A helical minibinder and its interface with plant MAD2

The starting design is a 93-residue minibinder with three helices and a short strand, set against a strand edge and a long loop of MAD2, a mitotic spindle checkpoint protein from flowering plants. Every structure and binding effect described here is computed, not measured.

Target sequence: MDLPRQASFPLPIPYLLPSISPSQTSHYAHQIKSFSFFFSSQSFPIVLIKSIQPLTFFSLLEIRHRTKGMAARTVAKDIITLRGSAAIVSEFFGYAANSILYNRGVYPEESFVKVKKYGLPMLLTEDEGVKSFIANLTAQISEWLEAGKLQRVVLVIMSKATSEVLERWNFSIETDGEVVEKGVSREKSDKEIMREIQAIMRQIASSITYLPCLDEPCVFDVLAYTDTDVAVPFTWIESDPKLIANPQMVKLHSFDTKIHKVDTLVSYKNDEWDEQ

Starting design: KLTEEEKEKLRARAPNLYDLLSPYFHGGILRFPNLALFFGDDDDEDDEEKIEKFKKWRKEENEKARKKREENKDEMEEKFKEMMEILEILEEN

The predicted pose of the binder on its target:
Amino acid sequence: MDLPRQASFPLPIPYLLPSISPSQTSHYAHQIKSFSFFFSSQSFPIVLIKSIQPLTFFSLLEIRHRTKGMAARTVAKDIITLRGSAAIVSEFFGYAANSILYNRGVYPEESFVKVKKYGLPMLLTEDEGVKSFIANLTAQISEWLEAGKLQRVVLVIMSKATSEVLERWNFSIETDGEVVEKGVSREKSDKEIMREIQAIMRQIASSITYLPCLDEPCVFDVLAYTDTDVAVPFTWIESDPKLIANPQMVKLHSFDTKIHKVDTLVSYKNDEWDEQ
Amino acid sequence: KLTEEEKEKLRARAPNLYDLLSPYFHGGILRFPNLALFFGDDDDEDDEEKIEKFKKWRKEENEKARKKREENKDEMEEKFKEMMEILEILEEN
């Protein structure tokens, strides 16, 4: 299938990908890690809110996920530690970011390669700059997950021309406080976790069925919502929440490692309601 | 200003609205920028100059984010309280 997905546009040039060669990107990623080691800063709590009109719709809810728990009848001893769960969740974000960027047309389809993950054909970027960005992002996210300090990850898609926020992919994280405090483990089969993640990846891949077409070049940002007492890494900055005025919302499937539960909510601009 | 009880009521009764409003009363929001704009190899600046440029830019961006946060804080708190009052009236009826 060589046909482009919905919202195929001329190559969007995200602000995150300047003209960096693959070899420079690899060297640059190493240098970033070195700089991050030398610099740290204190964080502040930050919230920026625009006026929001009352919502007149509920977002569409997930429909076909009620069978997630049925595979538990085949329980094998699958012990999940805090570190193991952080690895599962951070890996999920890496593949989810790639899939969103591909399926929403933020990057050209020819810049991705297919791999097999979660029992599915998944898309991974070949752009070394984007690969390095995602690798550094997920490494930091894994550290916050292991500390129990990460509350949300939001991938924001914006108009390249106007910087208007068009779409938000919100991943809310509930963390088992007893696991963080006491270091206990939990039990859930790898197969059941993979099946739950697979359902989300299928929803991302079918986004044309519930999201409007993005008719313009777009760029993206990633936001992390942390506890207020985390030290802000040198390479991270403070942000406003980048909200959409009068959004429509779609809730997707969740996955749960028994240590971290990840809920997915997609918000997008609804032009029909703005005109009323 | 918002109590944990109020947040829990909103989460339970209007989860989509909670998700929309929760960035307003959440703590730290951080963004990971494109570092290649500051630390590319095709430039004759030394590492100390690159780091100082990044620090200055980071300070400016942090100030912008803080300013945006303050511009709407009181208005959003008032809207949230009004919506919570409406939800409590509906619950009583």
């Amino acid at each position: 299938m060589d046909l482009p997905r919905q919202a195929s546009f001329p190559l969007p040039i995200p602000y995150l990908l300047p003209s960096i060669s693959p070899s420079q990107t690899s060297h640059y990623a190493h240098q970033i890690k070195s700089f991050s080691f030398f610099f740290s800063s204190q964080s502040f709590p930050i919230v920026l809110i625009k006026s929001i009109q009352p919502l007149t719709f509920f977002s569409l809810l997930e429909i076909r996920h009620r069978t997630k728990g049925m595979a538990a009848r085949t329980v094998a001893k699958d012990i999940i530690t805090l570190r193991g769960s952080a690895a599962i969740v951070s890996e999920f974000f890496g593949y989810a970011a790639n899939s969103i960027l591909y399926n929403r047309g933020v990057y050209p389809e020819e810049s991705f390669v297919k791999v097999k993950k979660y029992g599915l054909p998944m898309l991974l970027t070949e752009d070394e700059g984007v690969k390095s960005f995602i690798a550094n992002l997920t490494a930091q996210i894994s550290e916050w997950l292991e500390a129990g300090k990460l509350q949300r990850v939001v991938l924001v898609i914006m108009s390249k021309a106007t910087s208007e926020v068009l779409e938000r992919w919100n991943f809310s994280i509930e963390t088992d406080g007893e696991v963080v405090e006491k270091g206990v483990s939990r039990e859930k089969s790898d197969k059941e976790i993979m099946r739950e993640i697979q359902a989300i990846m299928r929803q991302i891949a079918s986004s044309i069925t519930y999201l409007p077409c993005l008719d313009e070049p777009c760029v993206f940002d990633v936001l992390a919502y942390t506890d207020t007492d985390v030290a802000v890494p040198f390479t991270w900055i403070e942000s406003d929440p980048k909200l959409i005025a009068n959004p429509q919302m779609v809730k997707l499937h969740s996955f749960d490692t028994k240590i971290h539960k990840v809920d997915t909510l997609v918000s997008y601009k609804n032009d029909e309601w703005d005109e009323q | 200003k918002l109590t944990e009880e109020e947040k829990e009521k909103l989460r339970a009764r209007a989860p989509n609205l909670y998700d929309l409003l929760s960035p307003y009363f959440h703590g730290g929001i951080l963004r990971f920028p494109n570092l290649a704009l500051f630390f590319g190899d095709d430039d004759d600046e030394d590492d100390e100059e690159k780091i100082e440029k990044f620090k200055k830019w980071r300070k400016e961006e942090n100030e912008k984010a803080r300013k945006k946060r303050e511009e709407n804080k009181d208005e959003m708190e008032e809207k949230f309280k009004e919506m919570m009052e409406i939800l409590e009236i509906l619950e009583e009826n």

The binder's segment from G28 to R31 forms backbone hydrogen bonds with target A224 and T226 on one side and I237 and S239 on the other. Binder F32 then reaches a target helix at F133 and N136. The binder's first helix lies near target R152, Y225 and M249, while its third follows the target loop from F234 to D240. Each variant is built on the best design so far, called the working design, and compared with it.

The first variant, R31F with K68Y, is predicted to weaken binding greatly. Binder R31, just past the strand, forms a salt bridge with target D221 and lies against L223 and I237, while K68 in the third helix pairs with target D240. Aromatic rings cannot replace either charge pair, which may explain the loss, though the variant has no reliable pose to inspect.

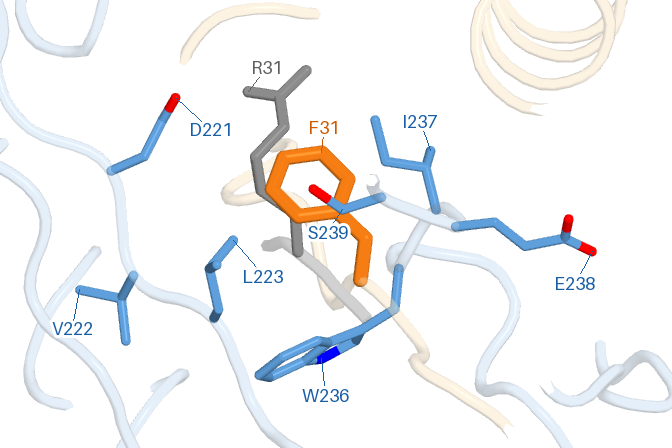
R31F near target D221, L223 and I237, overlaid on the earlier pose, with the old side chain gray, the new one orange and target residues blue. Throughout, dashed lines are the polar contacts of just the one model drawn; the description keeps to bonds found in a majority of the models.

G28W with L37S scores below the working design. In the strand, W28 keeps the backbone bond to target T226 and adds contact with T228. Position 37, in the second helix, has no lasting target contact as either residue. The contacts do not explain the decline; the bulky indole may fit awkwardly, or serine may destabilize the helix.

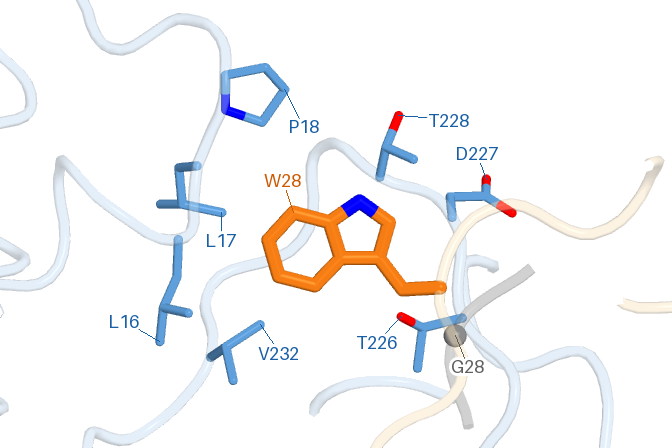
G28W beside target T226 and T228, with the old binder overlaid on the new pose.

With R58I, N62H and N72M, all in the third helix, predicted affinity is much lower. Binder R58 donates hydrogen bonds to the target backbone at F234 and W236, and binder N62 bonds to the backbone of target E238; position 72 makes no stable contact. The variant cannot be placed with confidence. Isoleucine has no side-chain donor, making R58I a plausible but unisolated cause.

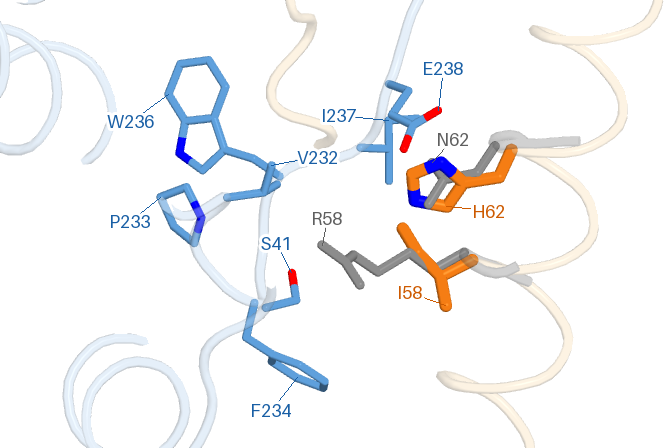
R58I and N62H near target F234, W236 and E238, overlaid on the earlier pose.

R31P with N34Y is predicted to be severely damaging. Both lie in the loop after the strand, where N34 has no steady partner on the target. Proline removes the charge that pairs with target D221 and also the backbone NH available for pairing with target I237. Either loss could matter, but the new arrangement is uncertain.

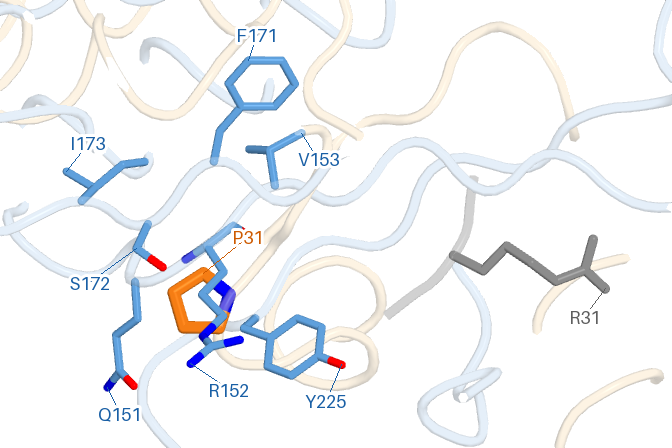
R31P overlaid on the earlier pose, with target Q151, R152 and Y225 drawn.

P33A with E61Y scores far below the working design. Loop residue P33 only grazes target F133 and T235 to I237, and E61 in the third helix rests on target I237. No dependable pose emerges, and these modest contacts hardly explain so large an effect. Lost loop rigidity or crowding by tyrosine may contribute.

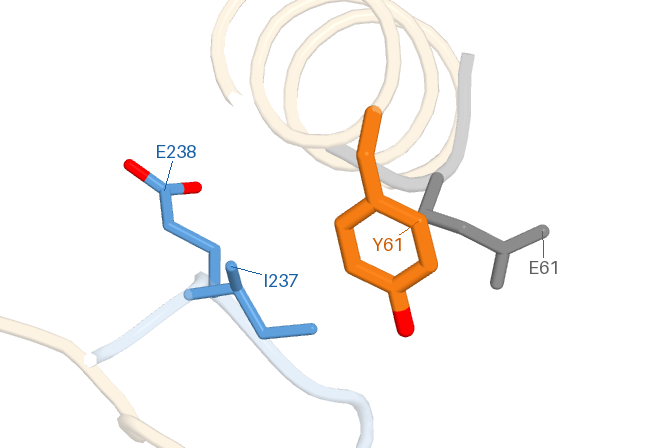
E61Y beside target I237 and E238.

The single mutation F54L is predicted to weaken binding. From the third helix, phenylalanine covers target F234 and T235, whereas leucine reaches only F234. The pose adjusts and gains hydrogen bonds elsewhere, but these apparently do not make up for the broad aromatic face.

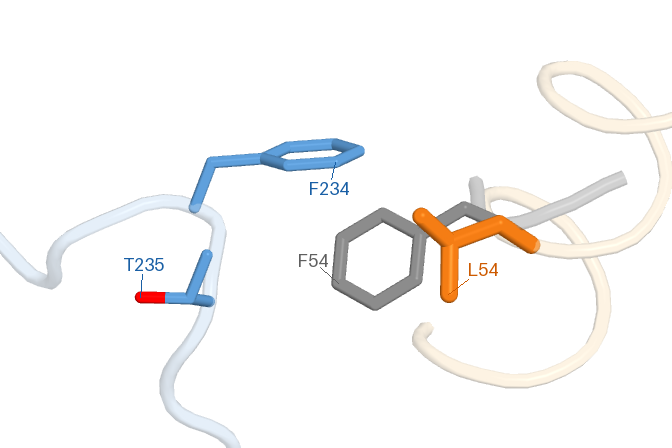
F54L against target F234 and T235.

R58S with A65E gives much lower predicted affinity. The variant has no trustworthy pose. Serine is probably too short to reach from the third helix to the target carbonyls held by R58. Farther along that helix, A65 faces target E238 and S239, where a glutamate could meet charge repulsion.

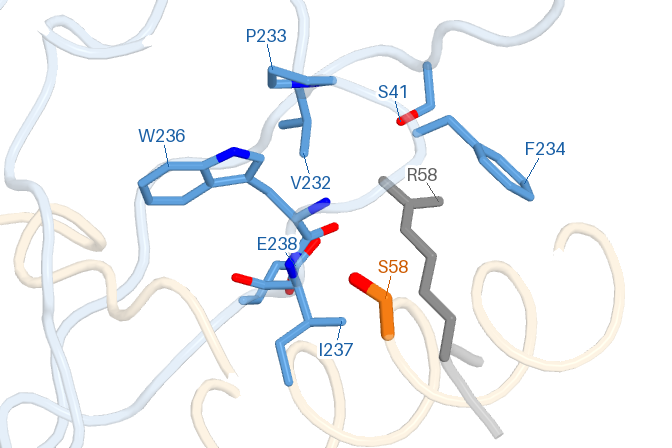
R58S near target F234, W236 and I237, overlaid on the earlier pose.

Y24F with G28L is predicted to strengthen binding, and both mutations enter the working design. In the first helix, F24 settles against target P241, where tyrosine made no lasting contact. L28 preserves the strand's bond to target T226 and adds packing on T228. The binder shifts and its D19 loses a salt bridge to target R152. Added nonpolar contact may outweigh that loss, although touching T228 is no guarantee, since W28 does so too.

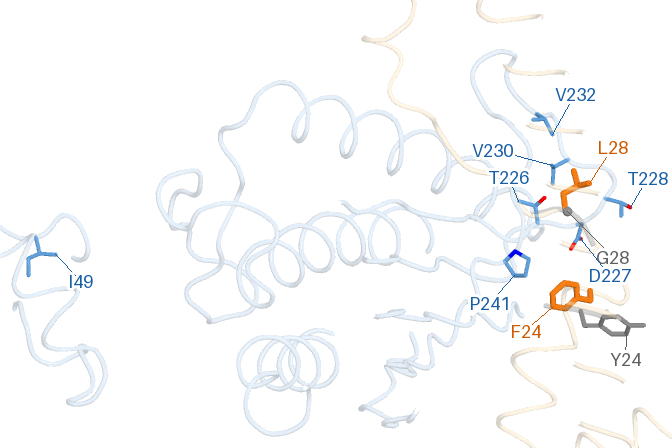
G28L and Y24F with target T226, T228 and P241.

P15M alone is predicted to be tolerated, scoring about level with the working design, and is not kept. Proline at this first-helix position has no stable target contact, while methionine reaches target F58 and M249. The start of the helix gains contacts as the pose moves, but binder P33 and K68 lose their packing on target I237 and D240, so gains and losses may cancel.

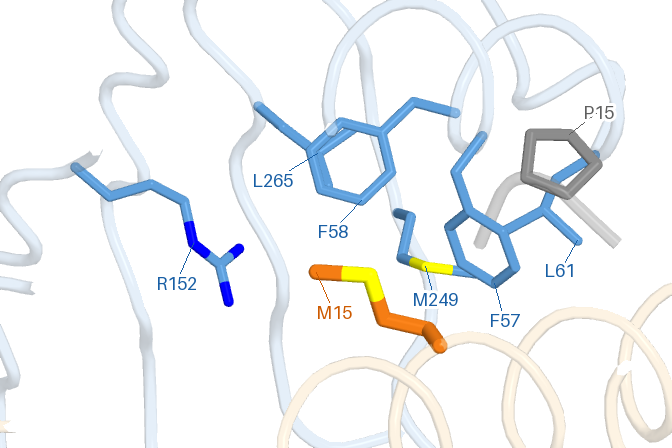
P15M near target F58 and M249, with the old binder overlaid on the new pose.

P15M combined with H26F and F32M scores above the working design and replaces it. Loop residue M32 retains contact with target F133, N136 and W236, gives up T235 and reaches L137, suggesting that a flexible chain suits this largely nonpolar site. M15 now touches target F35 and F39, while F26, at the end of the first helix, keeps histidine's backbone bond to target Q151. Binder N16 also gains contacts with target L243 and I244. No one mutation can be given the credit.

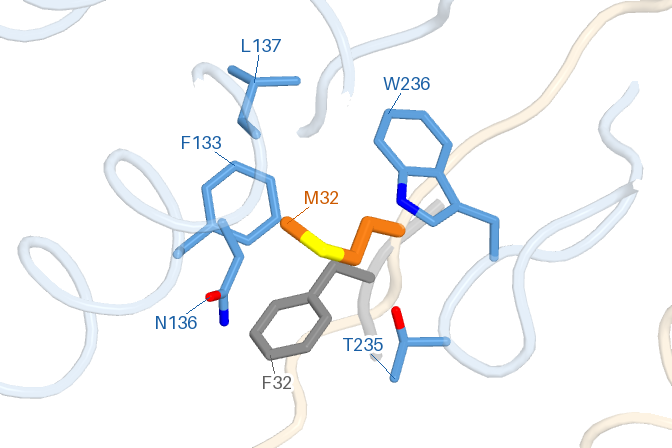
F32M among target F133, N136, L137 and W236, with the old binder overlaid on the new pose.

A65Q is predicted to be advantageous and is carried forward. In the working design this third-helix alanine touches only target E238; glutamine extends to S239 as well. It probably helps by offering length and polarity without a negative charge beside an acidic loop. With the accompanying shift, binder I29 and R66 gain packing on target D240 and E238, respectively, while binder E61 leaves target I237.

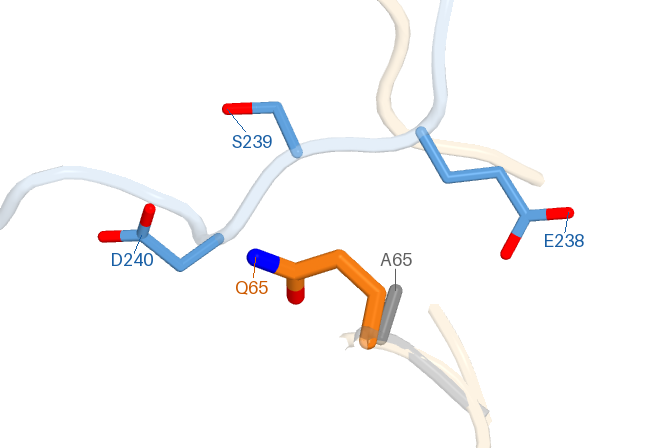
A65Q beside target E238 and S239, with the old binder overlaid on the new pose.

For L30F with L90K, predicted affinity is lower. Strand residue L30 sits among target W144, V232, W236 and E238. Phenylalanine keeps the backbone bond to target A224 but exchanges W144 for T226, as though the ring fits the pocket less well. Position 90, late in the third helix, has no steady target contact before or after, though it could act through the fold.

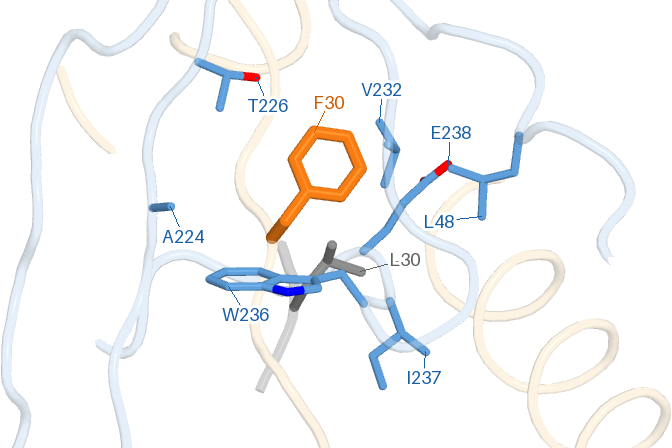
L30F among target T226, V232 and W236.

I29N with L90M is predicted to weaken binding. On the strand, I29 spreads across target L223, Y225 and S239 to P241. Asparagine retains the backbone bond to target S239, but its packing shrinks to Y225. Since binder position 90 again makes no lasting contact, lost hydrophobic coverage is the likelier explanation.

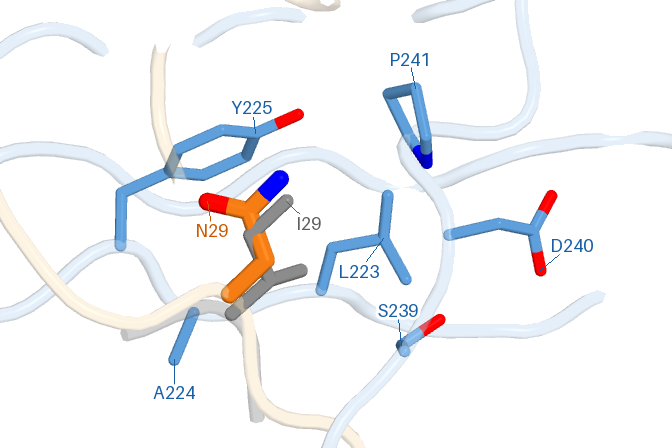
I29N near target L223, Y225 and P241.

Together, L20I, R31S and R69K score far below the working design. The conservative mutations keep their partners: position 20 in the first helix still touches target L243, and position 69 in the third still pairs with target E238. S31 keeps its backbone bond to target I237 but loses the D221 salt bridge and the packing on L223, I237 and S239. This suggests that arginine's side chain matters beyond the backbone pairing.

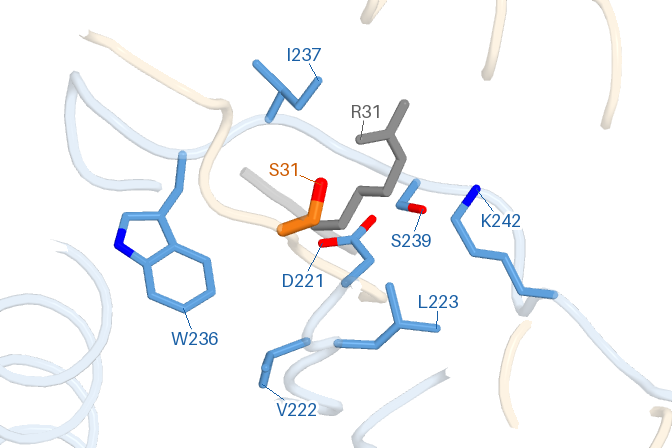
R31S near target D221, L223 and I237.

G27E with R69F is predicted to be strongly damaging. G27, in the turn before the strand, only brushes the target; glutamate lies against target Q151 and Y225 and forms a salt bridge with R152. However, F69 loses the third helix's charge pair from that position to target E238, and binder D19 parts from target Y225. These losses, or strain in a turn deprived of glycine, may outweigh the new bridge.

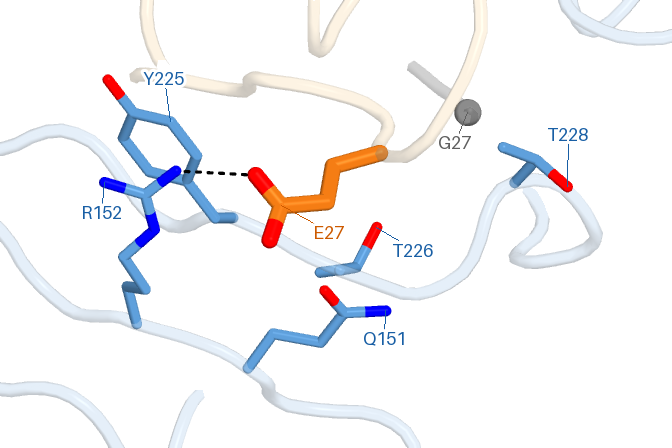
G27E near target Q151, R152 and Y225, with the old binder overlaid on the new pose.

A12E with M32F lowers predicted affinity sharply. In the first helix, A12 rests on target P247 and M249; glutamate keeps only M249, and binder N16 and L20 lose their hold on target L243. The restored F32 keeps methionine's partners and adds target T235 and a backbone bond to V222. The losses thus point toward a larger, charged residue displacing the helix from a nonpolar patch, although the two mutations are not separated.

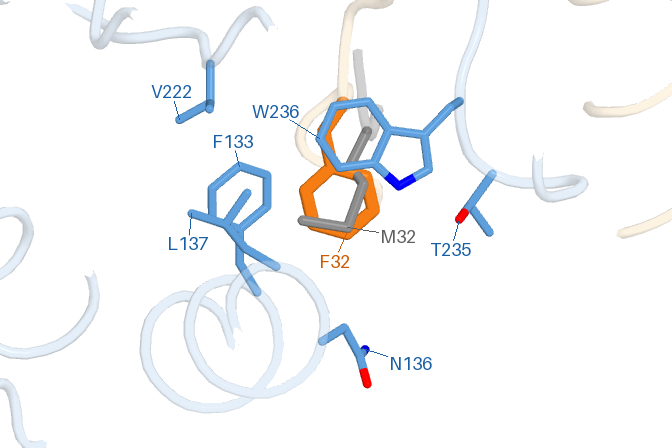
M32F among target F133, L137, V222 and W236.

The best design overall is the one completed by A65Q, which also carries P15M, Y24F, H26F, G28L and F32M. Its predicted affinity is far higher than that of the starting design, and its interface is modelled with confidence.

Final design: KLTEEEKEKLRARAMNLYDLLSPFFFGLILRMPNLALFFGDDDDEDDEEKIEKFKKWRKEENEKQRKKREENKDEMEEKFKEMMEILEILEEN

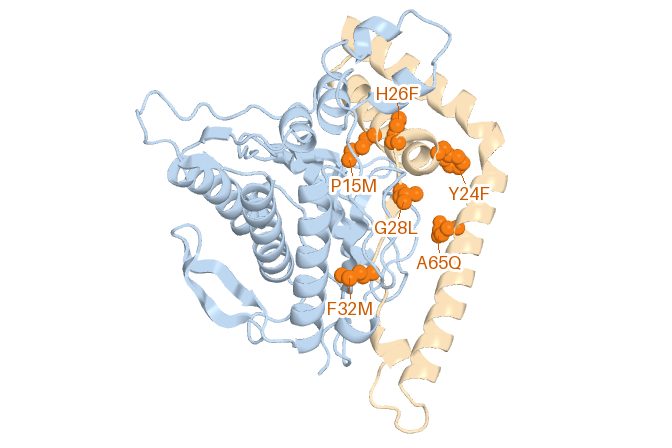
The final complex, with the target pale blue, the binder pale orange and side chains that differ from the start as orange spheres.

The predictions favor a binder whose positions 28 to 31 pair with the MAD2 backbone and carry well-fitted side chains: leucine at 28, a branched hydrophobic residue at 29 over target L223 and Y225, leucine at 30 toward target W144, and arginine at 31 for target D221. Methionine at 32 and phenylalanine at 24 accompany gains, though neither is tested alone. Along the third helix, the favored residues are an aromatic at 54 against target F234 and T235, arginine at 58 for the target loop's carbonyls, and neutral glutamine at 65 with a positive charge at 69 beside target E238.

The predictions argue against replacing binder R31 or R58 or shrinking F54. More tentatively, because these mutations come with others, they disfavor a polar residue at 29, bulky rings at 28 or 30, and glutamate at 12, 27 or 65.